# Antibody recognition of a sunflower SUMO-like domain

The target was the putative rad60/SUMO-like domain of a ubiquitin-related protein from Helianthus annuus.

Target sequence: MDNKISESGDSIKVIVKDQHDVKMYFMMKKDVPVKKLLLDYCRRQRLVFREVNFLLNGSRFQPHLTPNELEMETGDEFEAMSPVLGGAGA

Starting antibody Fv, numbered sequentially along each chain: VH: QVQLVQSGAEVKKPGASVKVSCKASGYSFTDHVFHWVRQAPGQGLEWIGEFLALFIGMNYNEKFKSKATMTVDTSTNTAYMELSSLRSEDTAVYYCASGDLEDSIVDMEYWGQGTLVTVSS VL: DIQMTQSPSSLSASVGDRVTITCSASSSVKFLYWYQQKPGKAPKLLIYDASKLQSGVPSRFSGSGSGTDYTFTISSLQPEDIATYYCQQSSPNYYTFGQGTKVEIK

Predicted starting complex, target first:
């Protein structure tokens, strides 16, 4: 939080990991839809959001819901699963 | 209507610091990703870094990590960049730019007018 | 670290001419953009994802290419097209611009 957005104590630390167990860590407010975090993850990784399937702690979830509505806690994990698109060469 | 309005030109001596601002209007500040880009006189564009106001963690071009500090004030929809230990090669126009978080492809759709920072002895 | 090299660095052409600018990347890039910058103004996005025209951009502007080699074309140069043009790539957590191409009217 040092040179960042001033924060409330109503945030959680969550993880997004790819299929190779490479993890990114996010602090997010508990009243913000998780879709915004997943969109930012995709943007940073140069992935197209509609092409990525996400699980929350191994289960399906509704992305428009907030951490409060999903009853999330610090340490919860999203797993980003990109289908193999028959990548012809490269 | 989205607008990014930057602070005015600055003249500084070597070794000083400067803080440039970029005020956003016309959209939800937390729905956009922001960038800082510089352009030295007669030169090309150079990406400094990016941030999203919703999340902690700035992403800097490694070249600028010890030079630039990005901050944000969500209550005034204003992004800031402080440049430290100014040298003559830091003379440039500094731009802020933004893109809609929902658009995973277009990152720098809107641009501020630029802030000229001149470092001279 | 992906280097972006534009060619030519400058050119001079007549109104109505077809103008072509190339952008070569040191390795394959994911997203490629083209910007126009008129003197004293901020850059303006013209082309995203190599070939897609941004809203409100005249159809005389186009882009093509993939992998490492990209081309930007003005099909019929107009007086208002005097500007410097930049390609830009994005890769995970990093952005690189080409050196720019200055376009002038003869």
């Amino acid at each position: 939080m040092d040179n960042k957005i001033s924060e409330s104590g109503d945030s959680i630390k969550v993880i997004v990991k790819d299929q190779h167990d490479v993890k990114m860590y996010f602090m997010m407010k508990k009243d913000v839809p998780v879709k915004k975090l997943l969109l930012d993850y995709c943007r940073r990784q140069r992935l197209v959001f509609r092409e990525v399937n996400f699980l929350l702690n191994g289960s399906r979830f509704q992305p428009h819901l907030t951490p409060n509505e999903l009853e999330m806690e610090t340490g919860d994990e999203f797993e980003a699963m990109s289908p193999v698109l028959g990548g012809a060469g490269a | 209507q989205v607008q990014l309005v930057q602070s005015g030109a600055e003249v500084k001596k070597p070794g000083a610091s400067v803080k440039v601002s970029c005020k956003a209007s016309g959209y939800s500040f937390t729905d956009h990703v922001f960038h800082w880009v510089r352009q030295a006189p007669g030169q090309g564009l150079e990406w400094i870094g990016e941030f999203l106001a919703l999340f902690i963690g700035m992403n800097y071009n490694e070249k600028f990590k010890s030079k630039a500090t990005m901050t944000v004030d969500t209550s005034t929809n204003t992004a800031y960049m402080e440049l430290s230990s100014l040298r003559s090669e830091d003379t440039a126009v500094y731009y802020c730019a933004s893109g809609d978080l929902e658009d995973s492809i277009v990152d720098m759709e809107y641009w501020g007018q630029g802030t000229l920072v001149t470092v001279s002895s | 670290d992906i280097q972006m090299t534009q060619s030519p660095s400058s050119l001079s052409a007549s109104v109505g001419d077809r103008v072509t600018i190339t952008c070569s990347a040191s390795s394959s890039v994911k997203f490629l953009y083209w910007y126009q910058q008129k003197p004293g103004k901020a850059p303006k996005l013209l082309i995203y994802d190599a070939s897609k025209l941004q809203s409100g951009v005249p159809s005389r502007f186009s882009g093509s290419g993939s992998g490492t080699d990209y081309t930007f074309t003005i099909s019929s140069l107009q007086p208002e097209d005097i500007a410097t043009y930049y390609c830009q790539q994005s890769s995970p957590n990093y952005y690189t611009f080409g050196q720019g191409t200055k376009v002038e009217i003869k």

Nothing was measured experimentally; all structures and binding effects were computational predictions.

## The heavy-chain loops and CDR-L3

The first candidate was heavy D31M/G57L. Heavy D31 had formed a salt bridge with target K36, while G57 grazed target R44. The pair was predicted to destabilize the complex. No reliable pose emerged, though losing the charge pair was a plausible cost.

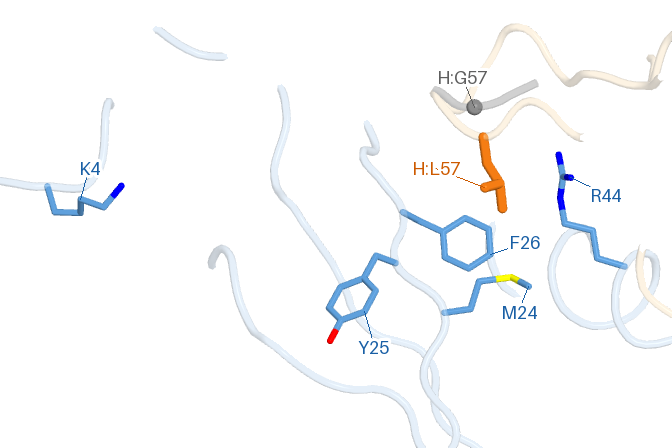
Heavy G57L is shown near target F26 and R44, with the old residue gray, the new one orange and target residues blue. Only one of the repeated predictions is pictured each time, with dashes for its possible hydrogen bonds; only those that persist from model to model count as bonds in the text.

Heavy F55K and light P92L replaced a ring lying against target M28, K36, L37 and D40 and a proline touching target Q45. Strong destabilization was predicted, so the starting design remained the parent. The candidate could not be placed with confidence; a charge may have suited the partly hydrophobic site poorly.

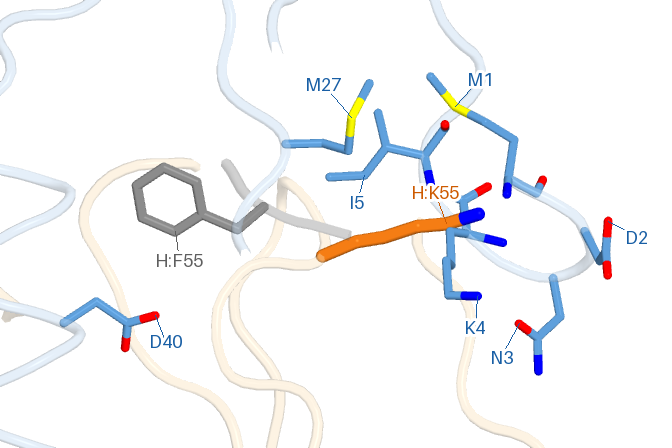
Heavy F55K is overlaid on the parent's pose, near target M27 and D40.

Heavy I56V and light S90P altered an isoleucine touching target M27 and a serine hydrogen-bonded to target R46. This candidate was predicted to stabilize the complex and became the parent. The valine met target K4, and the proline rested against R46. Light S91 lost its backbone bond to R46, but heavy S104 gained one, and heavy E50 paired with target R44. These indirect gains may have explained the result, though neither swap was isolated.

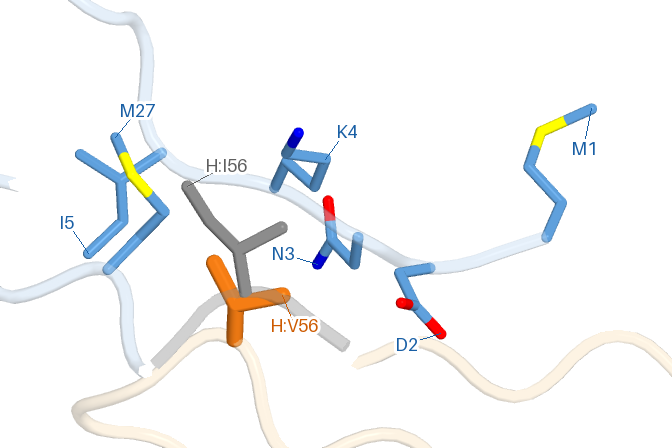
Heavy I56V is shown with target K4 and M27.

Next came heavy L101M with light V29F. The leucine had touched target K36, L39 and D40; the valine had no lasting contact. The prediction was a less stable complex. The methionine missed K36, and in the shifted pose heavy F55 left target M28 and L37, suggesting poorer hydrophobic packing.

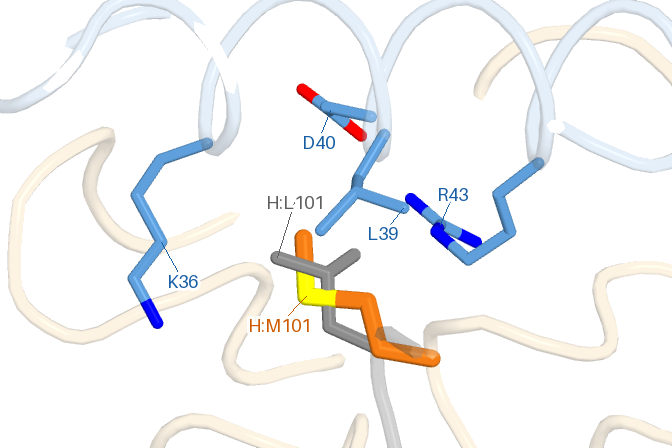
Heavy L101M is shown beside target K36, L39 and D40.

Heavy S104K was paired with light P92E. The serine had nestled against target C42 and R43, hydrogen-bonding with R46 and L47, while the proline skimmed target R44. The swaps were predicted to destabilize the complex. The pose moved, and neither new residue held a contact. Lysine was perhaps too long for the serine's niche.

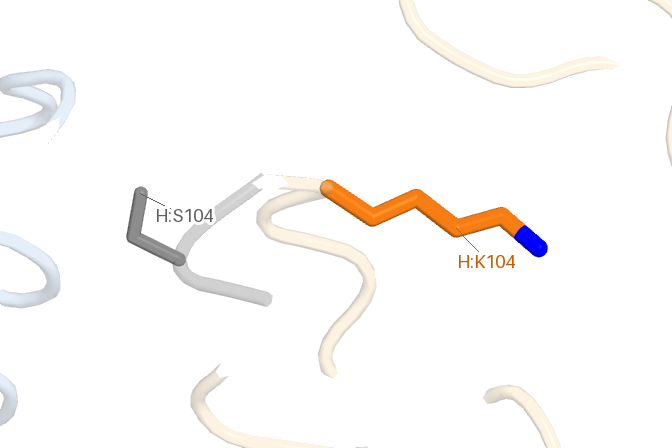
Heavy S104K is shown with the parent overlaid on the new pose and no target residue close enough to draw.

## CDR-H2, CDR-H1 and light position 95

Heavy L54I/F55Y changed neighbours that both touched target K36, with the ring also reaching target M28 and L37. A more stable complex was predicted, and both swaps were carried forward. In a shifted pose, the isoleucine touched target V32 and K36 and made a main-chain hydrogen bond with K29. The tyrosine lay against target F26, M28 and L37 and hydrogen-bonded to D40. A ring with a polar tip probably suited this hydrophobic patch bordered by an acid, although either swap could have contributed.

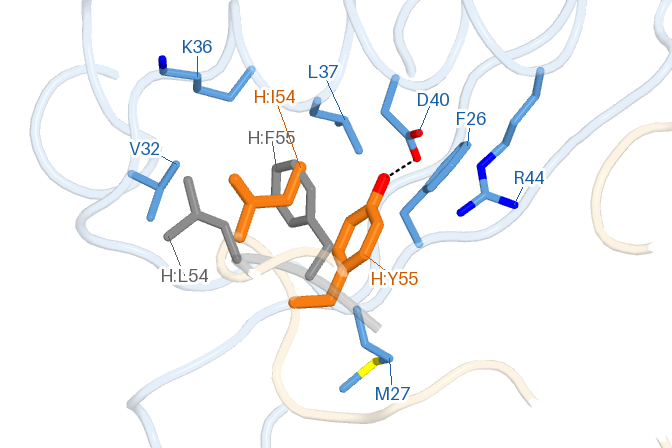
Heavy L54I/F55Y is shown among target F26, V32, K36, L37 and D40.

Heavy F29V shrank a CDR-H1 residue with no persistent target contact. Predicted stability was essentially unchanged. The valine also stayed clear of the target, and contacts gained and lost elsewhere apparently made little net difference.

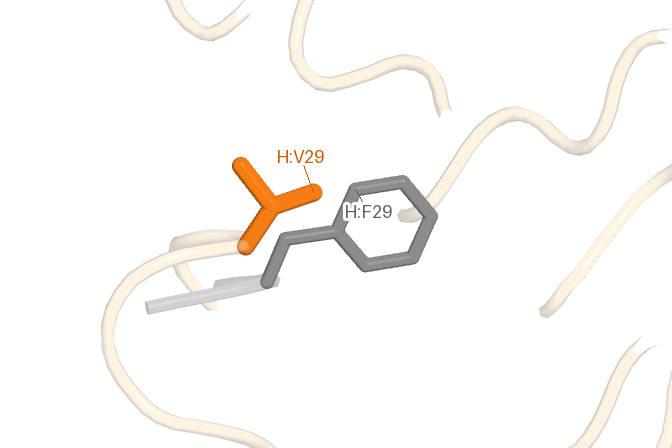
Heavy F29V is shown with no target residue close enough to draw.

Heavy I54F and light Y95W enlarged the isoleucine beside target V32 and K36 and a tyrosine hydrogen-bonded to target R43 and R46. The complex was predicted to be about as stable, and the parent was kept. Phenylalanine preserved the isoleucine's contacts, including the main-chain bond, whereas tryptophan only brushed the arginines. The light tyrosine's hydrogen bonds therefore seemed dispensable here.

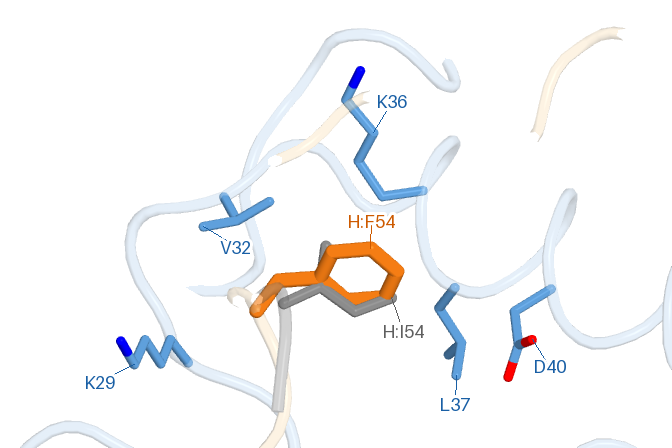
Heavy I54F is shown with target K29, V32 and K36.

Heavy Y55W and light Y95A replaced two tyrosines, the first bonded to target D40 and the second to target R43 and R46. Together they were predicted to destabilize the complex greatly. Tryptophan left the hydrophobic patch for target R44, perhaps because it was too bulky, and alanine made no lasting contact.

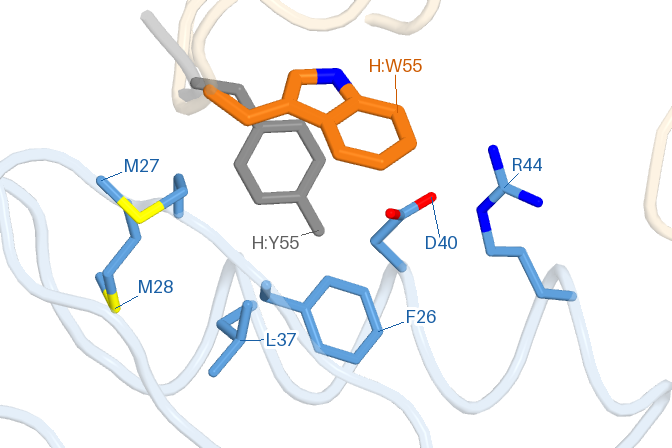
Heavy Y55W is shown with target F26, M28, D40 and R44.

The same tyrosines were exchanged in heavy Y55R with light Y95G. Again the predicted destabilization was large. The arginine touched target F26 and formed a salt bridge with D40, but lost M28 and L37 and approached the like-charged R44; glycine held no contact. The new charge pair apparently could not repay these costs.

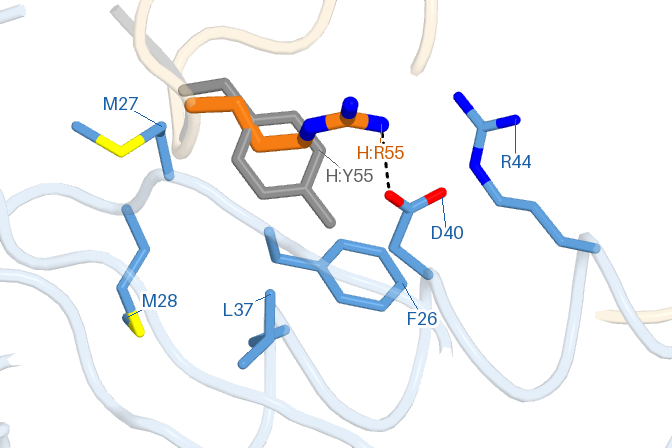
Heavy Y55R is shown near target F26, D40 and R44.

Heavy Y55Q/S104N altered both the ring on the hydrophobic patch and the serine beside target C42. The candidate was predicted to destabilize the complex severely. Glutamine retained only target F26, while asparagine kept target R43 and L47 but lost C42 and the bond to R46. Poorer fit at both sites probably contributed.

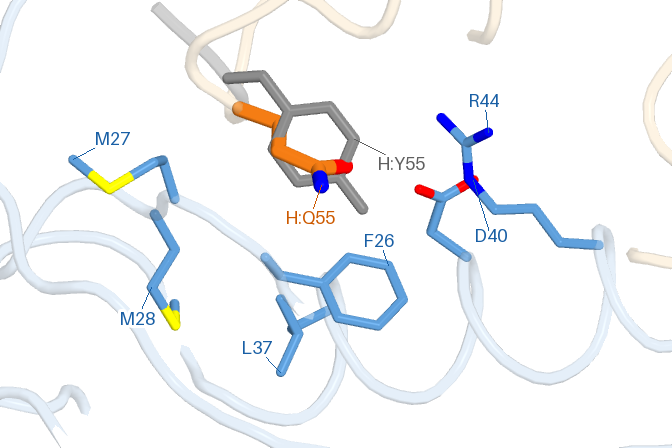
Heavy Y55Q is shown with target F26, M28, L37 and D40.

## Around target R46 and K29

Light F31S/P90S changed two residues resting against target R46. Little change in stability was predicted, and the parent stayed. Both serines still engaged R46, one by packing and one by a hydrogen bond, suggesting a tolerant edge of the interface.

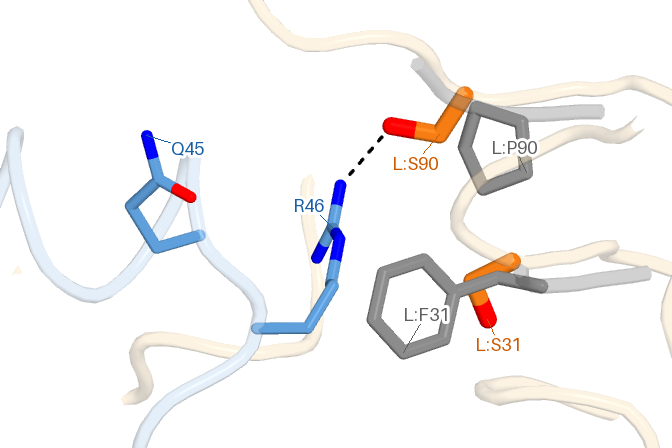
Light F31S/P90S is shown beside target Q45 and R46.

Heavy A53D replaced an alanine whose backbone hydrogen-bonded to target K29. This single swap was predicted to stabilize the complex and gave the new parent. The aspartate formed a salt bridge with K29, making charge complementarity the likely reason. Heavy I54 also traded target V32 for M28 and L37, and heavy T30 gained a backbone bond to target K36.

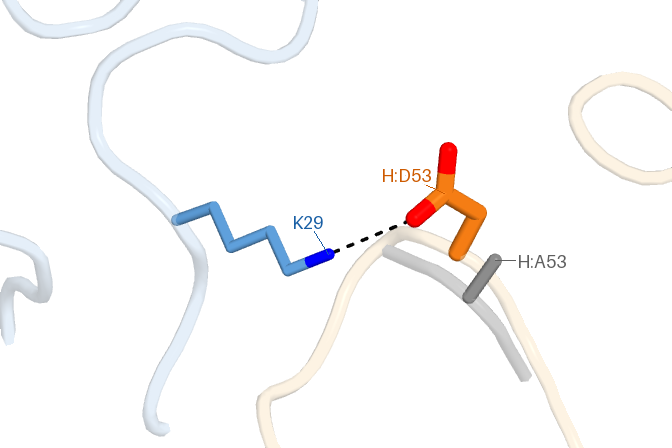
Heavy A53D is shown with target K29.

Heavy D53A/V56I restored the original residues at two positions contacting target K29. Destabilization was predicted. Isoleucine touched K29 as valine had, but alanine offered only a backbone bond, and heavy I54 withdrew from target M28 and L37. The lost salt bridge was the likelier cause.

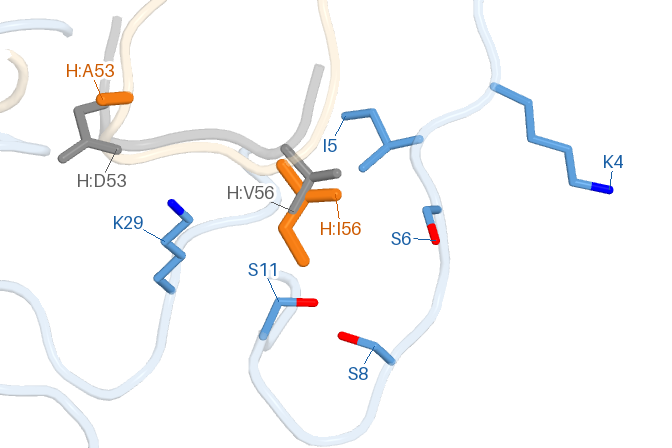
Heavy D53A/V56I is shown with target K4, S11 and K29.

Heavy D53P/I54N replaced the aspartate paired with target K29 and the isoleucine lying against target M28, K36 and L37. A far less stable complex was predicted. Proline held no contact, asparagine merely grazed target K29 and V32, and heavy Y55 lost target F26, M27 and M28. The swaps may have disturbed the loop that presented the tyrosine.

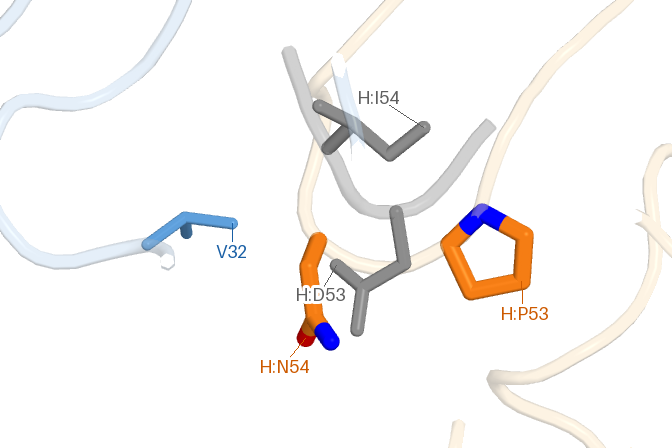
Heavy D53P/I54N is shown near target V32, with the parent overlaid on the new pose.

## CDR-H3 and the hydrophobic patch

Heavy I105L and light F31S changed two residues touching target R46. They were predicted to leave stability much as it was and were not retained. Both still met R46, and leucine also reached target V48, perhaps helping to offset lost backbone bonds to R46.

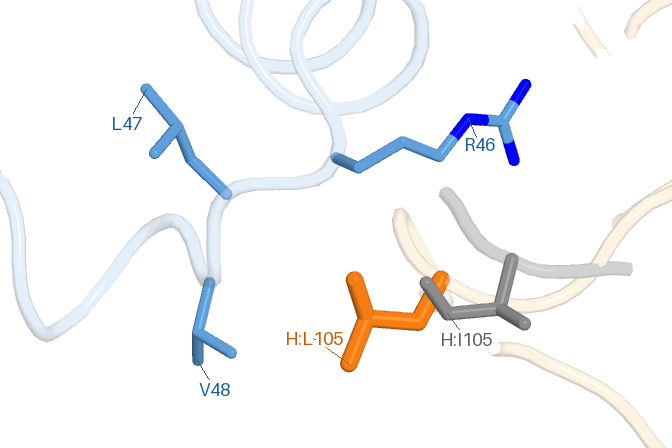
Heavy I105L is shown with target R46, L47 and V48.

Heavy Y55G removed the side chain spanning target F26, M27, M28, L37 and D40. On its own, it was predicted to destabilize the complex sharply. Glycine made only glancing contacts, and heavy I54 and V56 lost packing too. The ring thus appeared to anchor this stretch of CDR-H2.

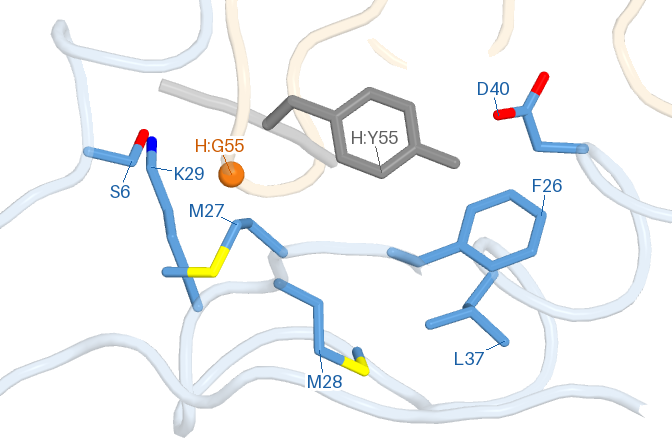
Heavy Y55G is shown with target F26, M28, L37 and D40.

Heavy S104E replaced the serine tucked against target C42 and R43 and bonded to R46 and L47. The swap was predicted to destabilize the complex. Glutamate only skimmed target R50, the pose shifted, and heavy E102 lost its salt bridge with target K35. As with lysine and asparagine, the likely problem was size, even for an acid among arginines.

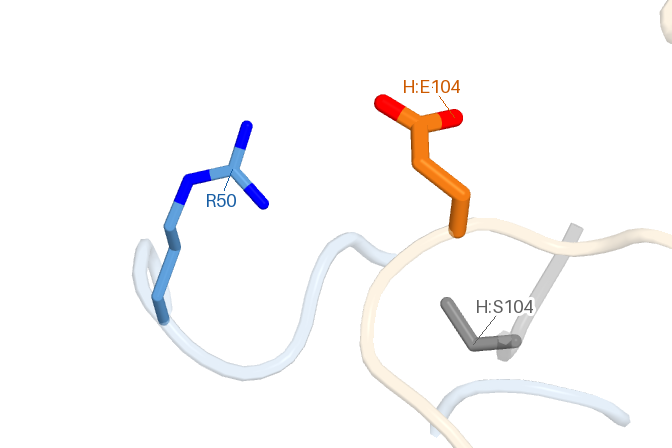
Heavy S104E is shown near target R50, with the parent overlaid on the new pose.

## The whole interface

The best design carried heavy A53D/L54I/F55Y/I56V and light S90P. Its interface was modelled with confidence, and its complex was predicted to be far more stable than the starting one.

Final sequence: VH: QVQLVQSGAEVKKPGASVKVSCKASGYSFTDHVFHWVRQAPGQGLEWIGEFLDIYVGMNYNEKFKSKATMTVDTSTNTAYMELSSLRSEDTAVYYCASGDLEDSIVDMEYWGQGTLVTVSS VL: DIQMTQSPSSLSASVGDRVTITCSASSSVKFLYWYQQKPGKAPKLLIYDASKLQSGVPSRFSGSGSGTDYTFTISSLQPEDIATYYCQQPSPNYYTFGQGTKVEIK

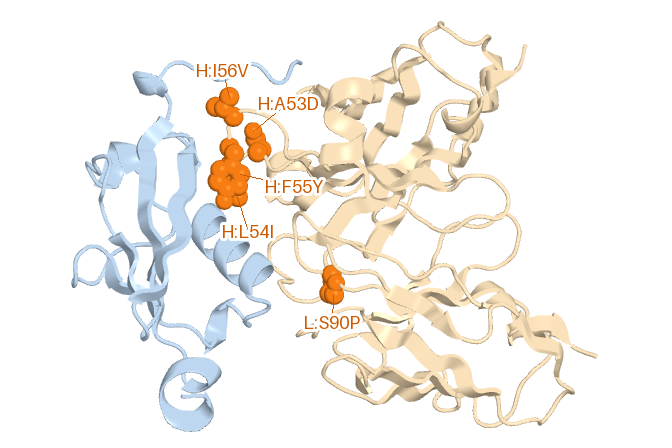
The whole final complex is shown with the target pale blue, the binder pale orange and the changed side chains as orange spheres.

The predictions favored a CDR-H2 with tyrosine at heavy 55, covering target F26, M28 and L37 while bonding to D40. Beside it, they favored a hydrophobic residue at heavy 54, either isoleucine or phenylalanine, and aspartate at heavy 53 facing target K29. In CDR-H3 they preferred a small serine at heavy 104. Heavy D31, E50, E102 and D107 supplied acids for the target's lysines and arginines, though none was tested alone.

Light 31 and 90 and heavy 105 appeared tolerant, and light 95 accepted another aromatic ring. The predictions argued against removing or charging the ring at heavy 55, or replacing it with tryptophan, and against lengthening heavy 104 or combining proline at heavy 53 with asparagine at heavy 54.